Researcher: Which surface does this minibinder cover on its target, a STAS domain-containing protein from Streptomyces?

The target sequence: MDADAHLPVPPRPPAVVVVQGDMDLDTSAPLAESLLAAAHANPVVVLDTSGITFADSAFLNLLLQAHALTELRIAGPPHQLQRLLEMTGADAVLQLHPTVRAASSAVPLSDREAG

The starting binder, 94 residues long: SIIIEKIEQIIEIFKKLGNKELEEKLRKHLEEMKNPETAFKAFNGFLEAVDENWDKLSKSDQKEIREHFAKIMKLLVNEGYFFKLIKSYREKKQ

Folding the sequences together gives this model.
């Protein structure tokens, strides 16, 4: 029994939340509930944004709320989202990755700060 | 308010482009931001106008605008101001 407790356990992959479609105030409400719940429950959350067709300031506000709760990793931001993040300076605050794979493989900030 | 002050500072940067129609459009959005019923739509309209003209700005001006928007976003999130914008928008949409 105790021998299994002494073996290294592989790191748990981060939680991945997928979003698709237009992300305005009305369409983002279900995402807001699931993303914030994931952010409360997990030290790292990957948000796959590759399926977004449009995002406005309501989505940006949601990202910033989640960022305050967890290490949020934004994966695959399409051009329109990437420009919104650039213009608002959010690209300097949020952790952006080109793919879910890259975001999932990144070293957690808690490990970097501790090291 | 600090948010309105920062929006005014962004408009001052865009005045350097010499485009009077753009300046008037941005100021119209600013005035609409002062009315809770139109503020959310006006803020998104302002962002769209900035996007349409972003690449016309110098790198230094882009950096200054990003700093102003970063302050605005911090206030919207930390002060619960974005919730007020959303509530007013939903009441008008009904």
């Amino acid at each position: 029994m105790d021998a299994d407790a002494h073996l290294p356990v592989p790191p748990r992959p981060p939680a991945v939340v997928v979003v698709q479609g237009d992300m305005d105030l009305d369409t983002s409400a279900p995402l807001a509930e699931s993303l914030l719940a994931a952010a409360h429950a997990n030290p790292v959350v990957v948000l796959d944004t590759s399926g977004i067709t449009f995002a406005d300031s309501a989505f940006l506000n949601l990202l910033l709320q989640a960022h305050a709760l967890t290490e949020l990793r934004i994966a695959g931001p399409p051009h329109q989202l990437q420009r919104l993040l650039e213009m608002t300076g959010a690209d300097a605050v949020l952790q952006l990755h080109p793919t879910v794979r890259a975001a999932s493989s990144a070293v957690p900030l808690s490990d970097r700060e501790a090291g | 308010s600090i948010i309105i002050e920062k929006i005014e500072q962004i408009i001052e940067i865009f005045k350097k482009l010499g485009n009077k129609e753009l300046e008037e459009k941005l100021r119209k959005h600013l005035e609409e931001m002062k009315n809770p019923e139109t503020a959310f739509k006006a803020f998104n309209g302002f962002l769209e106008a900035v996007d349409e003209n972003w690449d016309k700005l110098s790198k230094s001006d882009q950096k200054e605008i990003r700093e102003h928007f970063a302050k605005i976003m911090k206030l919207l999130v930390n002060e619960g101001y974005f919730f007020k914008l959303i509530k007013s928008y939903r009441e008008k949409k009904q």

Modeller: It covers a patch of helices and loops where the target's Leu25, Leu60, Leu64 and Met87 offer nonpolar surface among polar residues such as Ser57, Arg83 and Glu86. The binder meets it with helices 3, 4 and 5. All structures and outcomes here are predicted by computation, not measured.

Researcher: Each change goes into the best binder so far, the working design. Suppose I claim that p.Ser88Gly improves on the start. Do you agree?

Modeller: I agree, it is predicted to bind better, and it becomes the working design. Neither residue at this helix 5 position keeps contact with the target. Next door, binder Tyr89 gains a hydrogen bond to target Asp26, so the benefit may be indirect.

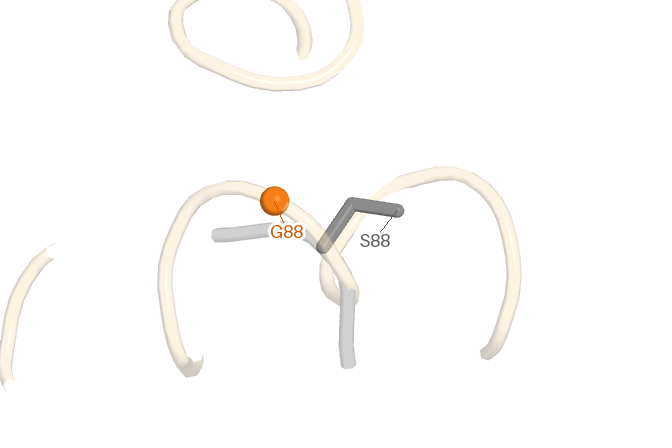
The p.Ser88Gly site, with the old side chain gray and the new orange; target residues, blue in close-ups, are too distant to appear. These views use one predicted model apiece and draw its polar contacts as dashes; only those that persist from model to model count as bonds in the text.

Researcher: How does p.Phe82Met fare against the working design?

Modeller: Far worse, by prediction. On binder helix 5, Phe82 rests against target Leu25, Ala58 and Asn61. Methionine keeps Asn61 and reaches Ser57 but loses the nonpolar partners, suggesting that a flexible chain cannot replace the broad ring.

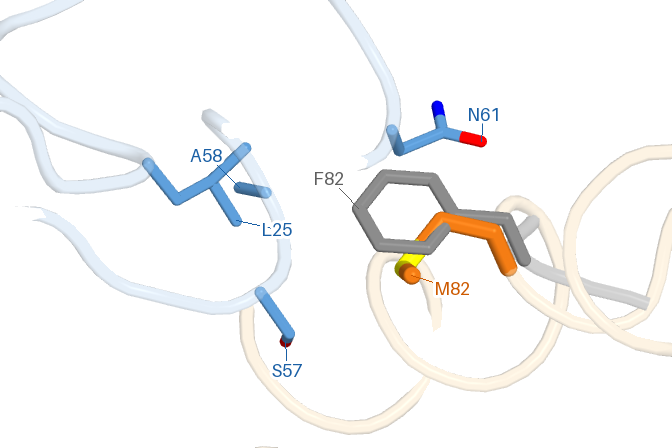
The p.Phe82Met change with target Leu25, Ser57, Ala58 and Asn61.

Researcher: True or false: p.Asp51Ser weakens predicted binding.

Modeller: False; predicted binding improves, and Ser51 joins Gly88 in the working design. This helix 3 position gives up its salt bridge and packing with target Arg83, but retains a backbone hydrogen bond to it and still lies against Met87. A small neutral residue may suit that methionine's surroundings better than a charge.

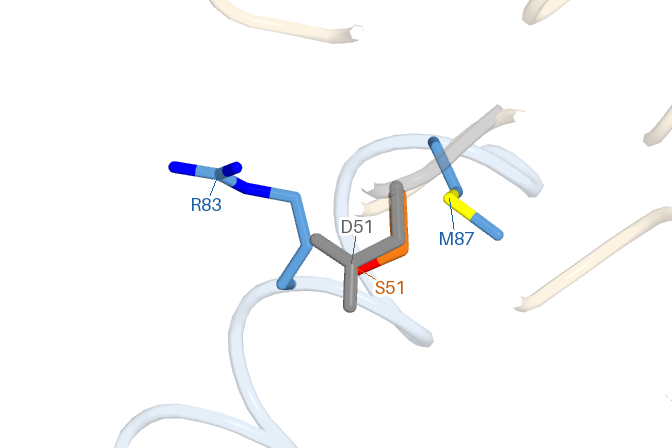
The p.Asp51Ser change with target Arg83 and Met87.

Researcher: I claim p.Phe83Glu makes a better binder. Agree or disagree?

Modeller: Disagree; it is predicted to be about equal and is not kept. Neither side chain at this helix 5 position steadily engages the target, which may explain the tolerance, although binder Tyr89 stops leaning on target Asp26.

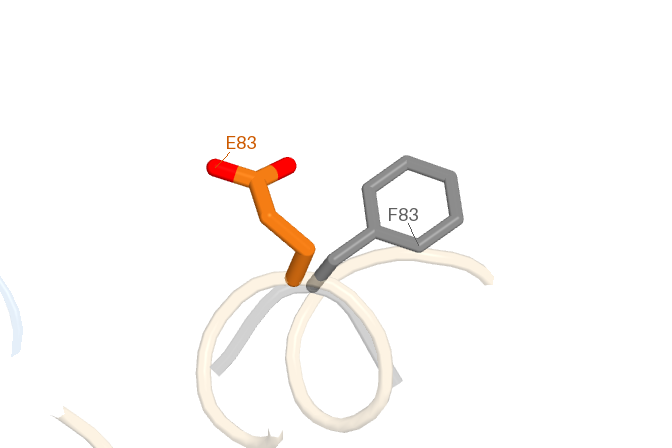
The p.Phe83Glu site, with no target residue near enough to draw.

Researcher: How does p.Phe69Leu compare?

Modeller: It fares about equally in the model, so Phe69 stays. The ring, on binder helix 4, sits against target Thr88, while leucine touches both Thr88 and Met87. Some packing on target Leu64 and Leu25 is lost elsewhere, but leucine seems an adequate hydrophobic substitute.

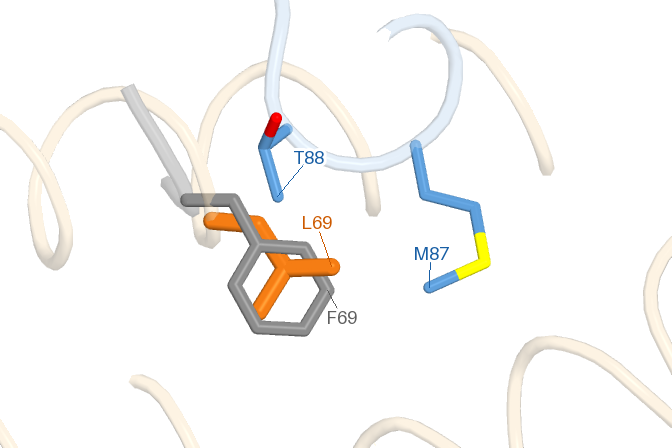
The p.Phe69Leu change beside target Met87 and Thr88.

Researcher: True or false: with p.Trp54Glu, the binder no longer holds the target as well.

Modeller: True, predicted binding is far worse. Trp54, on binder helix 3, spreads across target Arg83, Glu86 and Met87 and hydrogen-bonds to Glu86. Glutamate holds none of these, perhaps being too small and repelled by Glu86. The binder shifts, finding other contacts but losing its salt bridges to target Arg83 and Asp91.

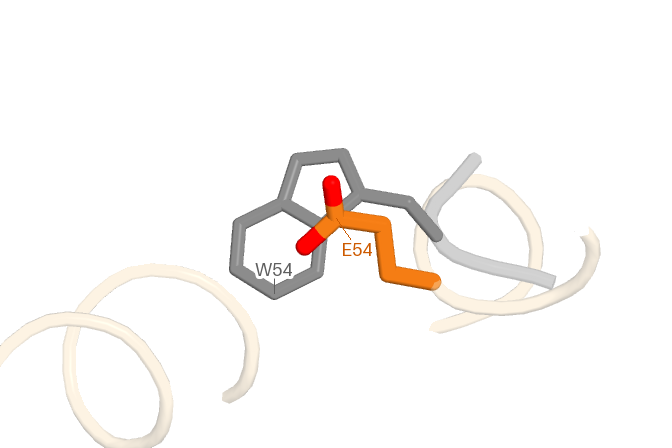
The p.Trp54Glu site, with the old binder overlaid on the new pose and no target residue in range.

Researcher: Would you agree that p.Ile86Gly improves on the working design?

Modeller: No, it is expected to bind far worse. Ile86, on binder helix 5, covers target Leu25, and glycine has no side chain to do so. Binder Tyr89 also loses its hold on target Leu25 and Asp26, so the isoleucine probably supports this whole edge of the interface.

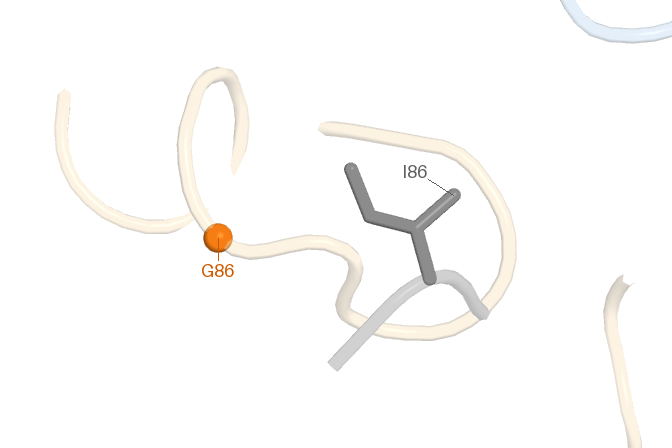
The p.Ile86Gly site, with the old binder overlaid on the new pose and no target residue close enough to show.

Researcher: How would you describe the result of p.Ala70Gly?

Modeller: It is modelled as about equal, and Ala70 stays. Both residues only graze target Thr88 from helix 4, so the methyl group apparently adds little. Binder Phe69 picks up contact with target Met87.

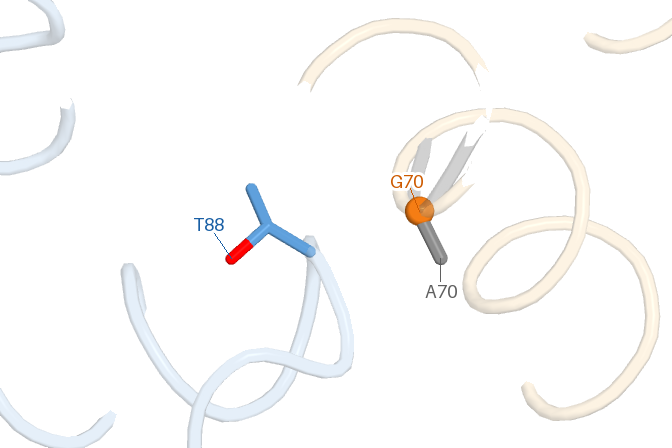
The p.Ala70Gly change near target Thr88.

Researcher: True or false: p.Asp55Trp lowers the expected affinity.

Modeller: False; expected affinity is about the same, and the change is set aside. Asp55, on binder helix 3, forms a salt bridge with target Arg83, whereas tryptophan finds no lasting contact. That charge pair appears dispensable.

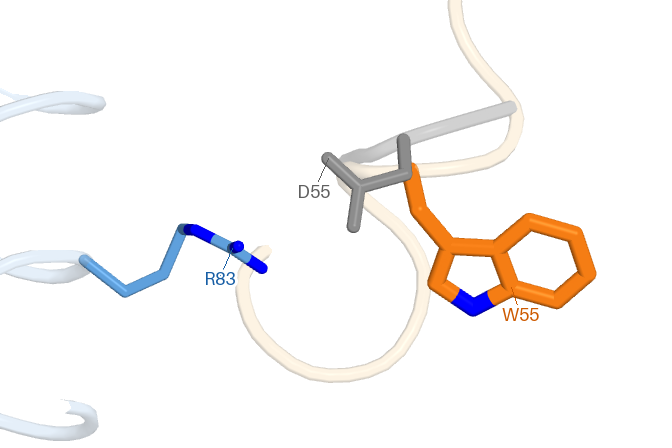
The p.Asp55Trp change with target Arg83.

Researcher: My claim is that p.Ile65Val gives a better binder. Do you agree?

Modeller: I disagree; the prediction is about level, so Ile65 remains. Either branched side chain only brushes target Met87 from helix 4. Elsewhere, binder Glu48 gains contact with target Phe54 and binder Phe82 loses target Leu25, among rearrangements with no evident net effect.

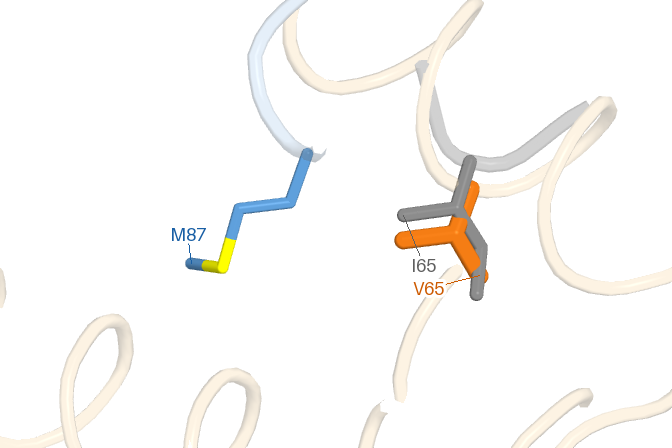
The p.Ile65Val change near target Met87.

Researcher: How does the p.Phe69Tyr variant fare?

Modeller: About equally, as computed, and it is not adopted. Tyrosine preserves the contact with target Thr88 and adds Met87, while binder Leu47 reaches target Leu84. As with leucine, a bulky side chain seems sufficient, and the hydroxyl brings no clear advantage.

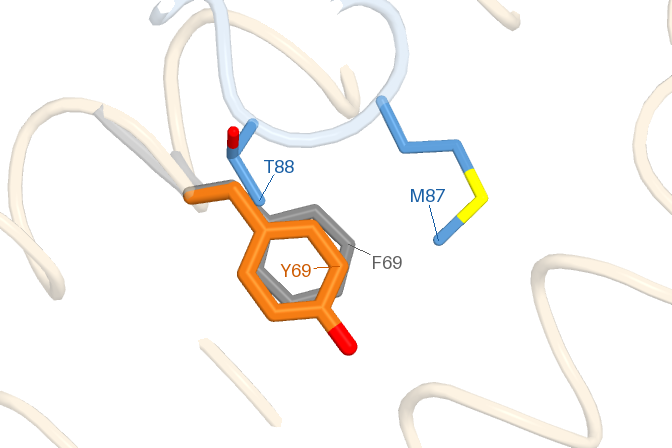
The p.Phe69Tyr change beside target Met87 and Thr88.

Researcher: True or false: p.Asn44Ser falls short of the working design.

Modeller: True, it is predicted to bind far less well. Asn44, on binder helix 3, lies against target Asp56 and hydrogen-bonds to both the backbone and side chain of Ser57. Serine keeps only the side-chain bond, probably because it lacks the amide's reach and its paired donor and acceptor. Binder Met73 and Phe82 also lose some packing.

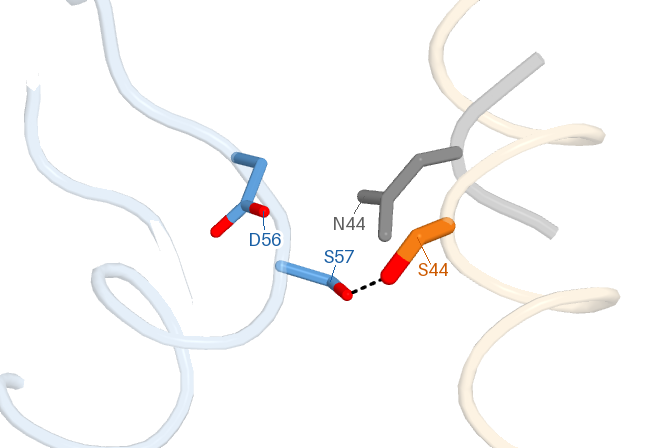
The p.Asn44Ser change with target Asp56 and Ser57.

Researcher: Agree or disagree: p.Gln62Gly is an improvement.

Modeller: Disagree; modelled binding is about equal, and Gln62 stays. This helix 4 glutamine only skims target Glu86, so presumably little is sacrificed when glycine loses that touch.

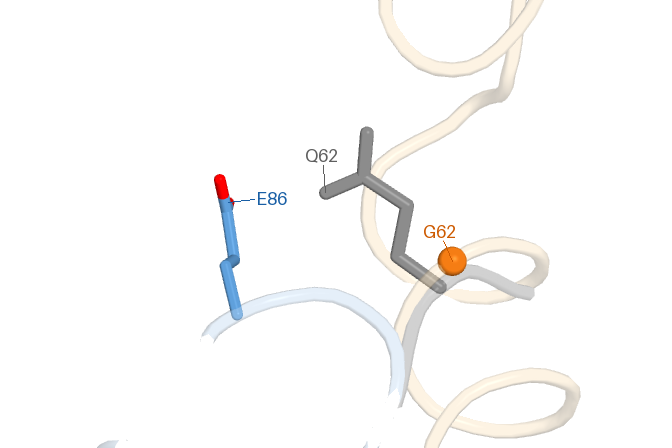
The p.Gln62Gly change near target Glu86.

Researcher: Briefly, how does p.Trp54Gln compare with the working design?

Modeller: It fares far worse in the prediction. Glutamine still meets target Met87, but loses tryptophan's packing against Arg83 and Glu86 and the hydrogen bond to Glu86. Since glutamine is neutral, charge repulsion alone cannot explain this position's sensitivity; the missing indole ring is the likelier cause.

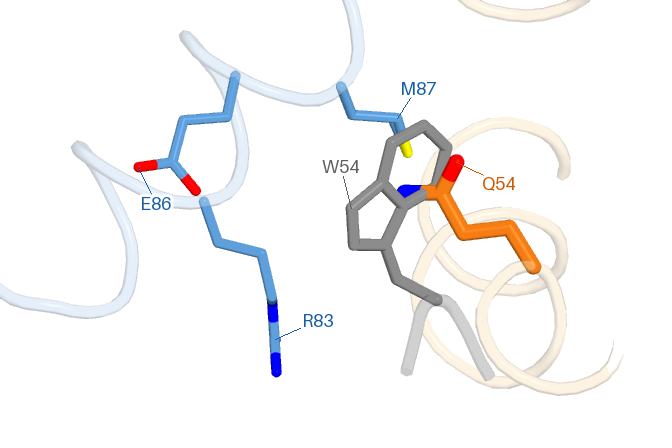
The p.Trp54Gln change with target Arg83, Glu86 and Met87.

Researcher: True or false: p.Phe82Leu reduces predicted binding.

Modeller: True, it is predicted to bind less well. Leucine retains target Asn61 but not the ring's contacts with Leu25 and Ala58, and binder Tyr89 lets go of target Asp26. Together with methionine, this suggests that shape matters here as well as hydrophobicity.

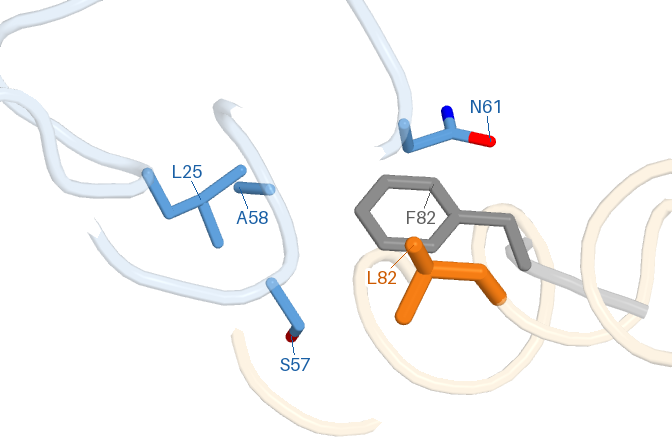
The p.Phe82Leu change with target Leu25, Ser57, Ala58 and Asn61.

Researcher: Suppose I say p.Trp54Ala beats the working design. Do you agree?

Modeller: No, its computed binding is far worse. Alanine reaches none of tryptophan's partners, and binder Asp55 loses its salt bridge to target Arg83. A new hydrogen bond from binder Ser51 to that arginine evidently cannot make up for the ring.

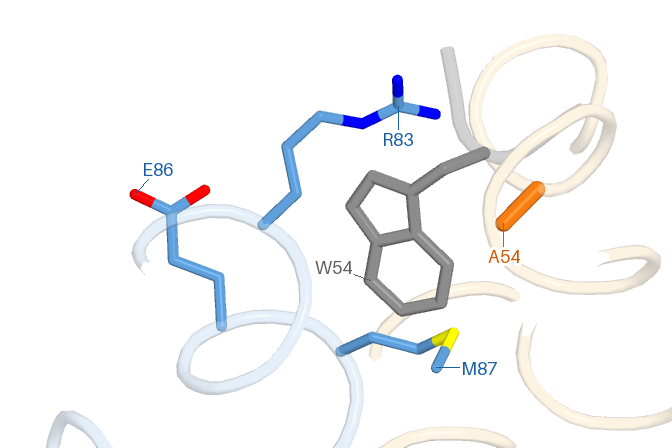
The p.Trp54Ala change with target Arg83, Glu86 and Met87.

Researcher: How does p.Phe69Ser fare?

Modeller: Far worse, according to the model. Serine still touches target Thr88 and adds a hydrogen bond to the backbone of Met87, but the binder moves and its Trp54 loses target Glu86. Since leucine and tyrosine are tolerated, bulk at position 69 probably helps seat the binder.

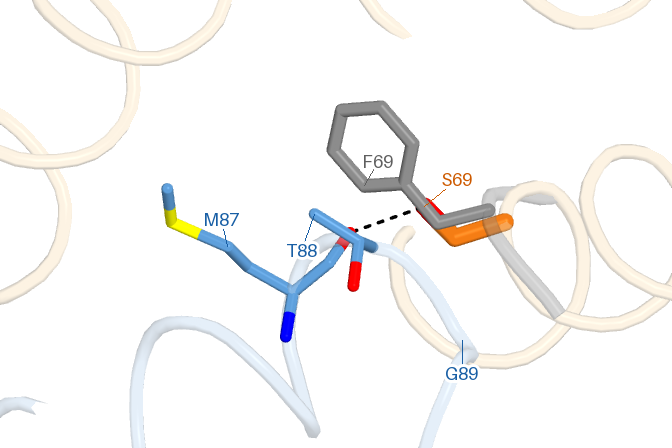
The p.Phe69Ser change with target Met87, Thr88 and Gly89, the old binder overlaid on the new pose.

Researcher: True or false: with p.Val77Phe, the binder does less well.

Modeller: False; it is expected to bind about as well, and Val77 stays. From helix 4, valine touches target Leu64, while phenylalanine extends to Leu60 and Asn61 too. However, binder Met73 loses target Leu64 and binder Phe82 loses target Leu25, so gains and losses may cancel.

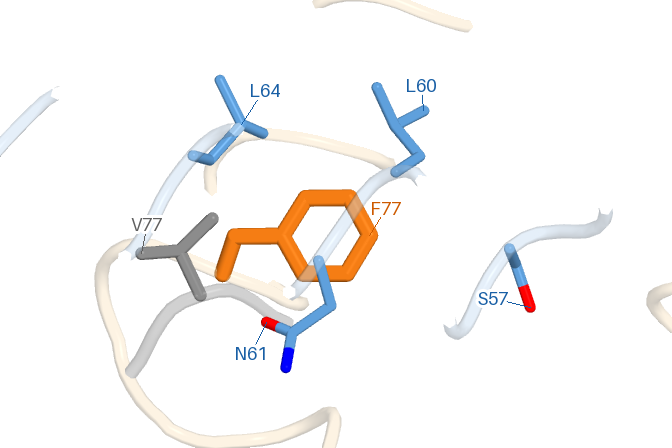
The p.Val77Phe change with target Ser57, Leu60, Asn61 and Leu64.

Researcher: Which design is best overall?

Modeller: The one carrying p.Asp51Ser + p.Ser88Gly. It is predicted to bind far better than the start, with a confidently modelled interface.

Its sequence: SIIIEKIEQIIEIFKKLGNKELEEKLRKHLEEMKNPETAFKAFNGFLEAVSENWDKLSKSDQKEIREHFAKIMKLLVNEGYFFKLIKGYREKKQ

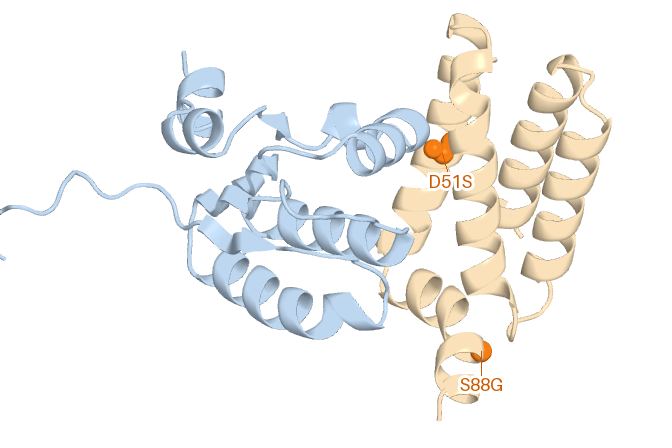
The final complex, with the target pale blue, the binder pale orange and the side chains that differ from the start as orange spheres.

Researcher: What does this target want from a binder?

Modeller: On binder helix 3, the predictions favor tryptophan at 54, spanning target Arg83, Glu86 and Met87, and asparagine at 44, bonding to target Ser57. On helix 4, position 69 needs bulk against target Thr88, with phenylalanine, leucine or tyrosine all serving. On helix 5, they favor phenylalanine at 82 and isoleucine at 86, both covering target Leu25. Binder Phe40, Met73 and Tyr89 also contact the target, but no variant tests them directly.

The predicted gains come from small, neutral residues: serine at binder position 51 and, apparently indirectly, glycine at 88. Binder positions 55, 62, 65, 70, 77 and 83 tolerate the changes tried without benefiting, so an extra contact or salt bridge is no guarantee of progress. The predictions argue against shrinking the binder's Trp54, Asn44 or Ile86, trading its Phe82 ring for an aliphatic chain, or putting a small polar residue at 69.